Side-chain swaps in a helical minibinder against UPF0235 protein DES72_00360

The starting design is a 69-residue, three-helix binder modelled against UPF0235 protein DES72_00360 from Pseudomonadota. All structures and binding effects described here come from in silico modelling and scoring, not from measurement.

Target sequence: MSSLCLRPGRVKQPLWDNVWYRWIERDLELKLRVIPRSGRTEYGPVRGARLVVRVSGAPVDGKANAGLLKFLATSFACSRGSVTLVSGERSREKLVRIASPVVIPPVLRRGLKHLGG

Starting binder sequence: SPREALREAADRVRDLMERGELSDETQERIARSFRRIVEEHPDGYDDGDMSEEVARLQARDLRRALAAQ

This is the structural model for those sequences.
């Protein structure tokens, strides 16, 4: 029954802290939580394994989704066509994919550095 | 092709970034260049179809930034 446990402390799971994003080959996927009806569109903190993004409109409107994707494209310095809404078109919990980003917004680099460090 | 050149240059930038060998100044220069290119070529992008001119310009600027580092 009891086994010679190699190292109980080696079961730590840093993956939990990195759930809000992942790389799929060269593409970056982001799990977002959208907070609508803010004064301006901006990044917020990571909460519950999702990156908060505040938006100025309602997140279930097609114009609001387009505005979010444009904000992400500008922020990552990439084309609008590089940013795809993967899921959550009518939800505040969205999955977005950015094709082969080269530029990472400075505010997000801090989060990545904390998780990778 | 311009898209292949861009992909190759971007892979080099990403590799340096992952190794901590890409300065913040170089990253910001790249970001500024890419934003300018996107702004100057509004018809150069659509859903999933980057123009070869935009790809050429971005590849050029990535290579210049790497050479200057």

In binder helix 1, Asp11 forms a salt bridge with target Arg26, while Arg14 lies against that same arginine and hydrogen-bonds to the backbone of target Pro101. Binder Val13, Phe34 and Leu62, drawn from all three helices, converge on target Val102. Along helix 2, Gln27 hydrogen-bonds to target Arg109, and Ala31, Phe34 and Val38 rest on target Val103, Ala77 and Cys78, respectively. Binder Tyr45, in the following loop, meets target Ser79.

(1) In Y45F/D61E, the tyrosine being replaced rests on target Ser79, while Asp61 of helix 3 has no lasting contact. The mutant is inferior by the score to the starting design, which is retained. No reliable binding pose emerges. The tyrosine hydroxyl may matter, but the two swaps cannot be separated.

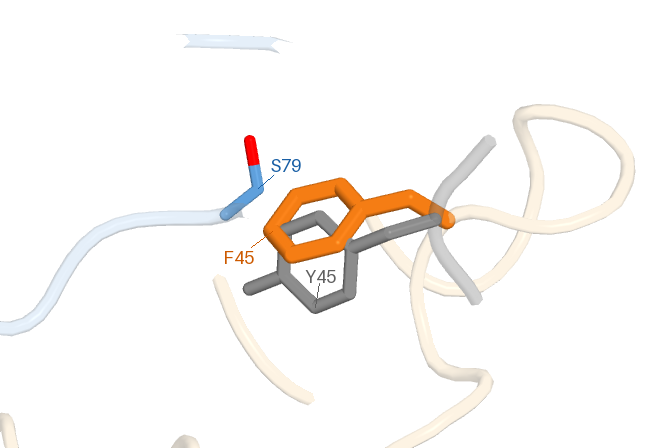
Y45F beside target Ser79, with the old side chain in gray, the new one in orange and target residues in blue. Only one of the repeated predictions is pictured each time, with dashes for its possible hydrogen bonds; the text follows the consensus of the predictions, so the two can differ.

(2) A10M/E28D/R35E alters helices 1 and 2. Binder Ala10 grazes target Val102, Arg35 grazes target Thr74 and Ala77, and Glu28 has no steady partner. The modelled interface improves greatly, making this the running best. The binder shifts: Met10 packs against target Val102, and Asp28 meets target Pro106 and forms a salt bridge with target Arg109. Glu35 only brushes target Thr74. Binder Glu18 replaces Asp11 as the partner of target Arg26, and binder Arg14 now hydrogen-bonds to the backbone of target Ser100. Added nonpolar bulk and a better charge match to this basic surface plausibly both contribute.

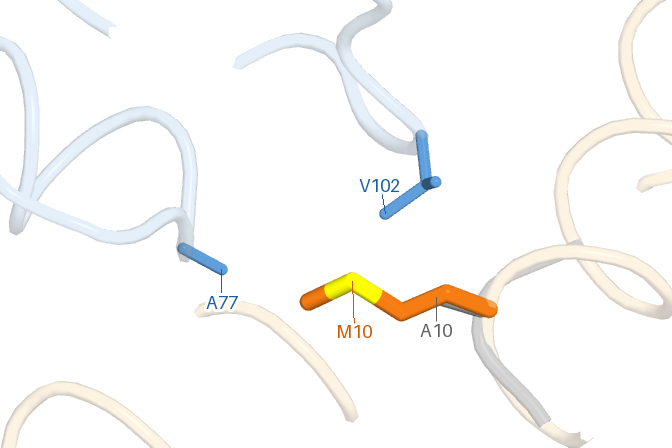
A10M near target Ala77 and Val102, with the old binder laid onto the new pose.

(3) E18F/Q27L/A31I puts larger or less polar groups at three sites. Binder Glu18 pairs with target Arg26, Gln27 hydrogen-bonds to the backbone of target Ile104 and lies along target Arg109, and Ala31 skims target Pro106. The mutant is expected to reduce affinity sharply and is dropped. The model cannot place it with confidence, perhaps because phenylalanine and leucine cannot supply the salt bridge and hydrogen bond.

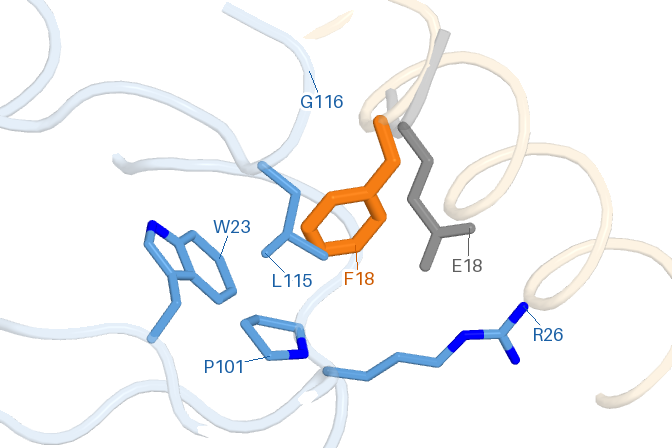
E18F, laid onto the earlier design's pose, with target Trp23, Arg26, Pro101, Leu115 and Gly116.

(4) M50F/V54F replaces loop residue Met50, which lies on target Cys78 and Ser79, and Val54 of helix 3, which has no regular contact. The modelled interface is essentially unchanged, and the running best stands. Phe50 covers the same residues as the methionine, Phe54 finds no partner, and gains elsewhere come with losses. The rings appear tolerated without adding anything useful.

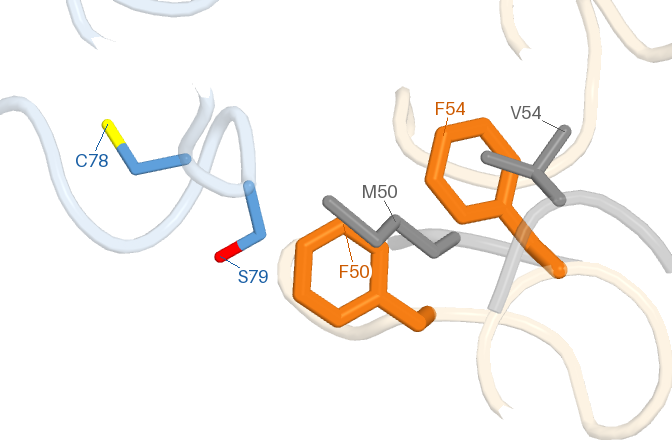
M50F and V54F, shown with target Cys78 and Ser79.

(5) V13T/L62F changes Val13, which touches target Val102, and Leu62, which in the current pose has no consistent contact. This mutant is superior by the score and becomes the running best. Thr13 keeps the contact, while Phe62 reaches target Val102 and Val103. Fuller coverage of this hydrophobic patch is a likely reason, although neither swap is tested alone.

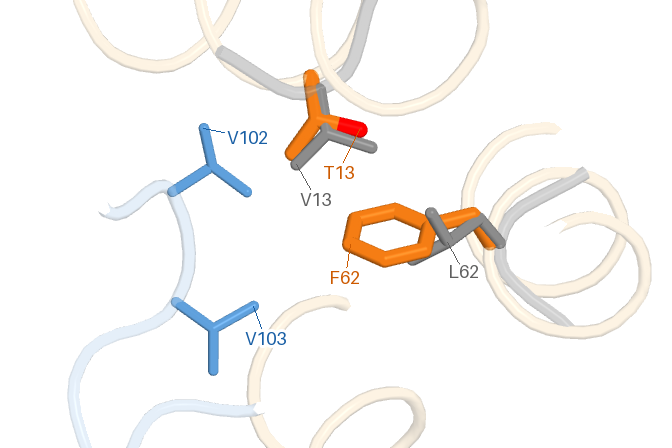
L62F and V13T at target Val102 and Val103.

(6) R14K/D28L/D46E involves three charged binder residues. Arg14 lies against target Arg26 and Val102 and bonds to the backbone of target Ser100. Asp28 contacts target Pro106 and pairs with target Arg109, and Asp46 just reaches target Lys70. The modelled interface deteriorates severely, and the swaps are discarded. No dependable pose is found. Leucine cannot form the salt bridge, and lysine may be a poor substitute for arginine's flat, hydrogen-bonding guanidinium group.

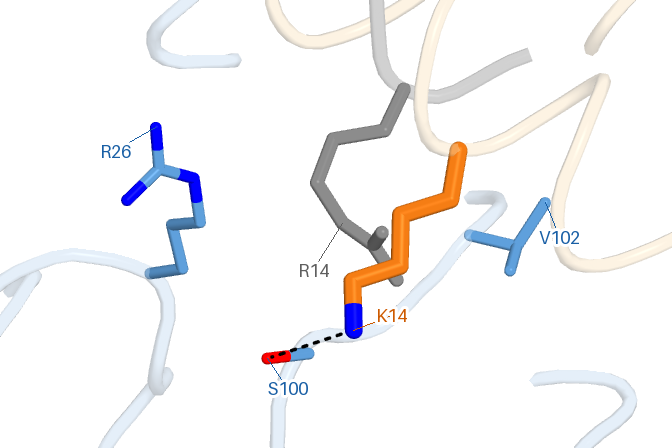
R14K with target Arg26, Ser100 and Val102.

(7) D24E/V38I lengthens two side chains of helix 2: Asp24, salt-bridged to target Arg109, and Val38, seated on target Thr74. These swaps are expected to reduce affinity and are not kept. Glu24 still touches the arginine but loses the salt bridge, while Ile38 retains the valine's contact. The longer acid may place its charge less well, even though binder Gln27 gains a hydrogen bond to that arginine.

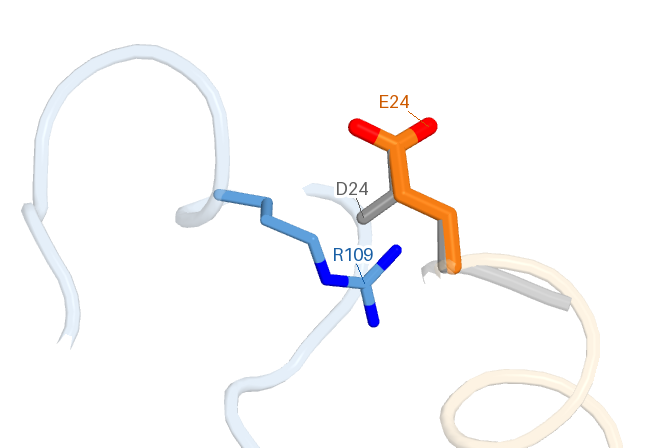
D24E next to target Arg109.

(8) Q27M/Q58N alters two glutamines that bond to the target backbone, Gln27 at Ile104 and Gln58 at Ala77. Gln27 also hydrogen-bonds to target His114 and lies along target Arg109. The mutant is far inferior by the score, so the running best is unchanged. Its placement is uncertain. Methionine lacks the amide and asparagine has a shorter reach, so either backbone bond could be lost.

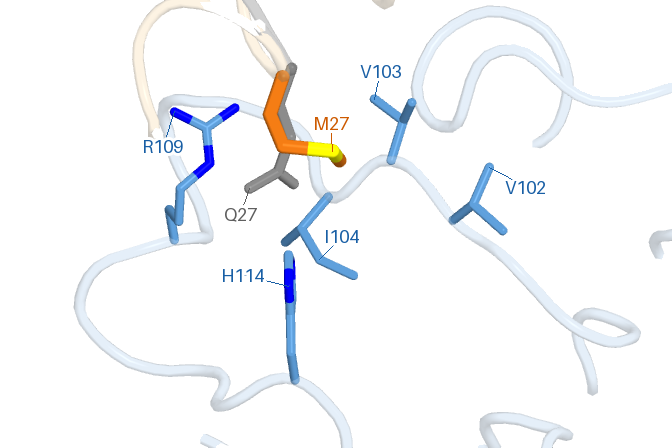
Q27M, laid onto the earlier design's pose, with target Val102, Val103, Ile104, Arg109 and His114.

(9) Q27L/F34A changes the same Gln27 together with Phe34, whose ring covers target Thr74 and Ala77. A large deterioration of the modelled interface follows, and neither swap is adopted. Again there is no trustworthy pose. The mutant gives up both a polar anchor and a broad packing surface, and either loss could be responsible.

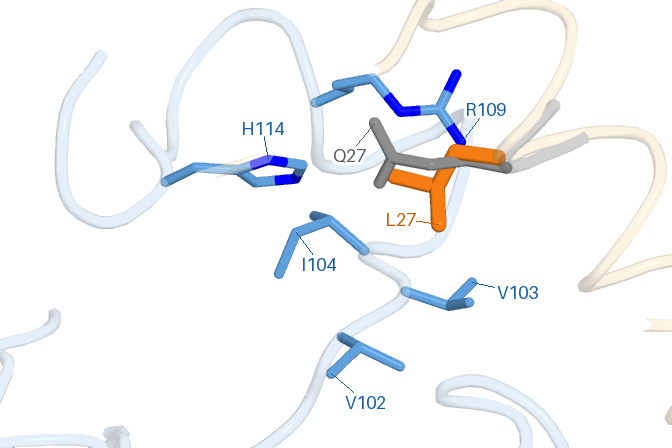
Q27L, laid onto the earlier design's pose, with target Val102, Val103, Ile104, Arg109 and His114.

(10) R14F/E18Q/A31F replaces Arg14 and Glu18, both in contact with target Arg26, and Ala31, which lightly touches target Ala77 and Val103. A steep drop in affinity is expected, and the mutant is set aside. Phe14 packs against target Trp23, Arg26, Ser100 and Val102, and Phe31 against target Ser75 and Val103. However, the backbone hydrogen bond from position 14 and the salt bridge from position 18 disappear. The binder shifts, and its Tyr45 loses a hydrogen bond to the backbone of target Cys78. The new packing, and new salt bridges from binder Asp11 and Asp15, apparently do not compensate.

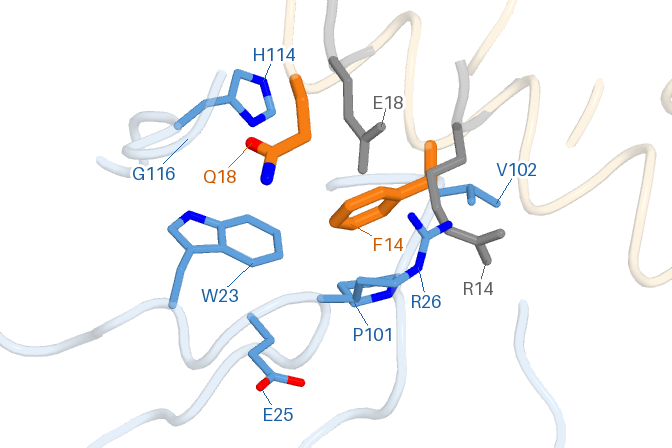
R14F and E18Q among target Trp23, Glu25, Arg26, Pro101, Val102, His114 and Gly116.

(11) A31G/S33A trims two residues of helix 2. Ala31 skims target Ala77 and Val103, and Ser33 has no stable contact. The modelled interface improves, and this becomes the running best. Gly31 remains in marginal contact, Ala33 engages nothing, and binder Phe62 no longer packs against target Val103, so the contacts do not explain the gain. Alanine's preference for helices, or the extra room at position 31, might contribute.

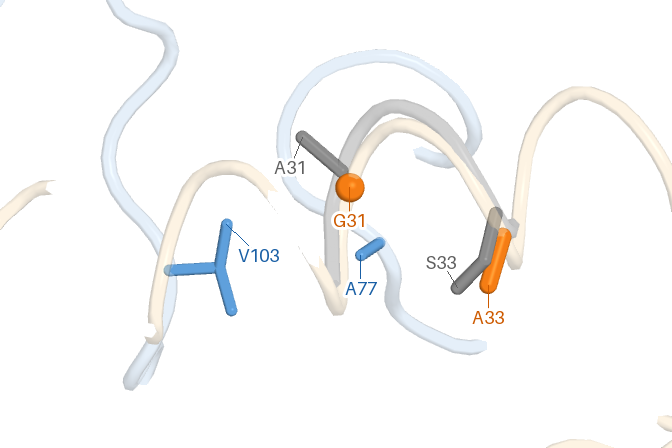
A31G and S33A, shown with target Ala77 and Val103.

(12) T13V/R14L restores the original valine in place of Thr13, which touches target Val102, and replaces Arg14, the hydrogen-bond donor to the backbone of target Ser100. By the score, the mutant is greatly inferior, and it is not carried forward. Val13 keeps its contact and Leu14 packs against target Arg26, Ser100 and Val102, but the hydrogen bond is gone. That bond may be worth more than relieving the repulsion between the binder and target arginines, although the reversion could also cost something.

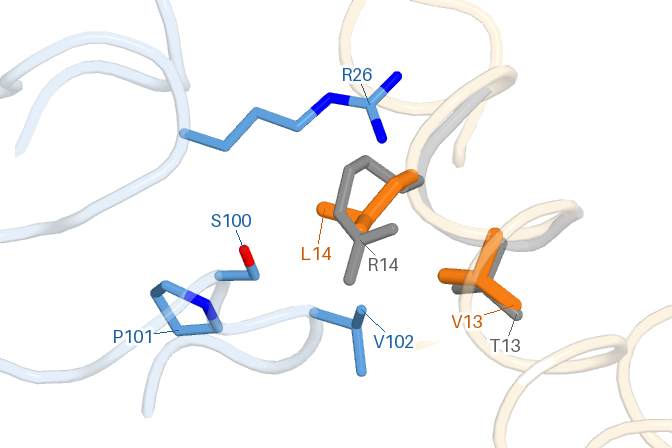
R14L and T13V with target Arg26, Ser100, Pro101 and Val102.

(13) M17A/Q27E/F34V changes Met17, which lies against target Val102, Ile104 and His114, along with Gln27, bonded to the backbone of target Ile104, and Phe34, over target Thr74 and Ala77. The combination is expected to reduce affinity substantially and is rejected. The model settles on no convincing pose. Shrinking two large hydrophobic side chains probably leaves gaps, and the added charge may contribute.

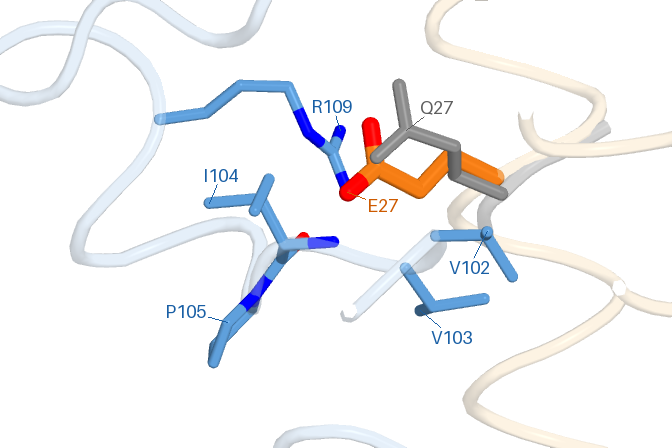
Q27E, laid onto the earlier design's pose, with target Val102, Val103, Ile104, Pro105 and Arg109.

(14) Q27E/M50F pairs the same glutamine swap with replacement of Met50, which rests on target Cys78 and Ser79. The modelled interface deteriorates markedly, leaving the running best in place. Glu27 keeps the backbone bond, forms a salt bridge with target Arg109 and hydrogen-bonds to target His114, so its own contacts do not account for the result. Phe50 touches only target Ser79, and binder Asp24, Val38 and Tyr45 all lose packing. Because M50F was tolerated in mutant 4, suspicion falls on Glu27, possibly crowding the binder's nearby acids, but the backgrounds differ.

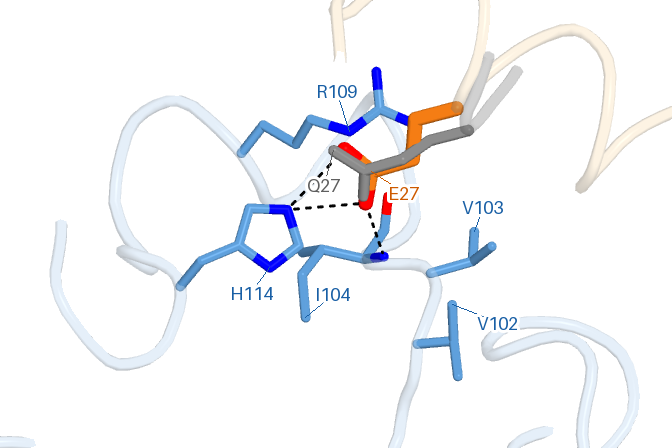
Q27E with target Val102, Val103, Ile104, Arg109 and His114.

(15) D28P/Y45R replaces Asp28, paired with target Arg109, and Tyr45, which lies against target Lys70, Ser79 and Arg80 and bonds to the backbone of target Cys78. The mutant proves much inferior by the score and is abandoned. No pose is well supported. Proline removes the charge and may distort helix 2, while arginine would bring positive charge between two basic target residues.

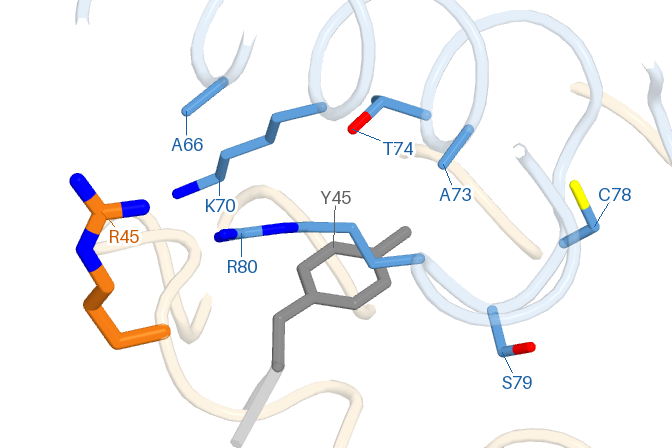
Y45R, laid onto the earlier design's pose, with target Ala66, Lys70, Ala73, Thr74, Cys78, Ser79 and Arg80.

(16) Y45F/Q58F substitutes phenylalanine for Tyr45 and Gln58, which hydrogen-bond to the target backbone at Cys78 and Ala77, respectively. The expected reduction in affinity is large, and the running best is retained. Both bonds vanish, Phe45 has no persistent contact, and Phe58 merely grazes target Ala77. Together with mutant 1, this suggests that the hydroxyl helps hold the ring against the target.

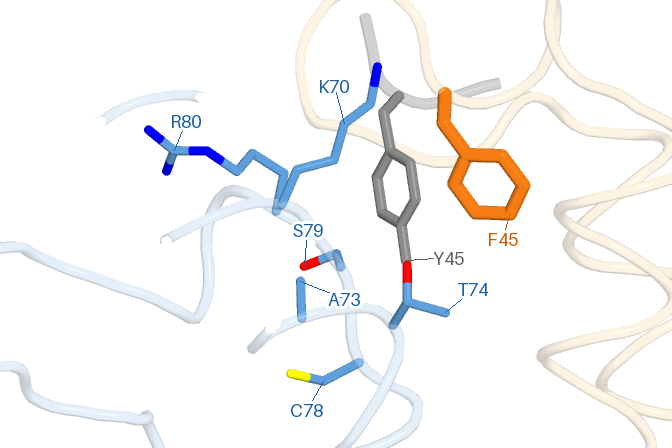
Y45F with target Lys70, Ala73, Thr74, Cys78, Ser79 and Arg80.

The best design overall is mutant 11, which carries A10M/V13T/E28D/A31G/S33A/R35E/L62F. It is far superior to the starting design by the score, and its interface is predicted with confidence.

Final binder sequence: SPREALREAMDRTRDLMERGELSDETQDRIGRAFERIVEEHPDGYDDGDMSEEVARLQARDFRRALAAQ

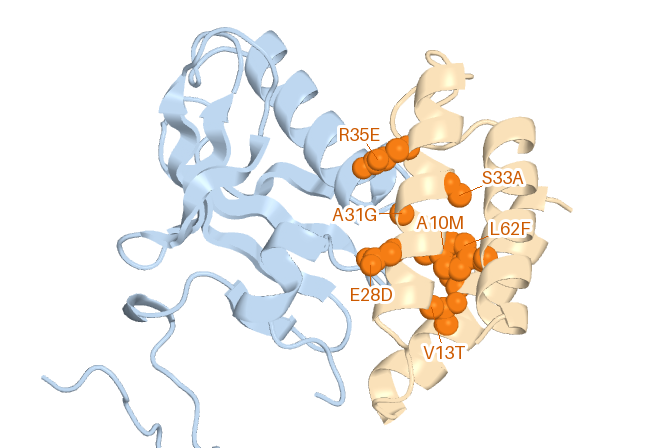
The final complex, with the target in pale blue, the binder in pale orange and side chains that differ from the start as orange spheres.

For this target, the predictions favor hydrophobic packing combined with hydrogen bonds to exposed backbone, with the caveat that every swap was tested in combination. Binder Thr13, Met17, Ile30 and Phe62 cover the target's Val102–Ile104 stretch, while Phe34, Val38 and Met50 cover the surface from Thr74 to Ser79. Large nonpolar side chains appear to suit positions 17, 34 and 62, and a very small residue position 31. Binder Arg14, Gln27, Tyr45 and Gln58 supply polar groups to the target backbone at Ser100, Ile104, Cys78 and Ala77, respectively. Acids suit the flanking target arginines, with binder Glu18 facing Arg26 and the short Asp24 and Asp28 beside Arg109. The predictions disfavor exchanging these polar anchors for hydrophobic groups, shrinking the large packing residues, making position 27 acidic, or placing a positive charge near target Lys70 and Arg80.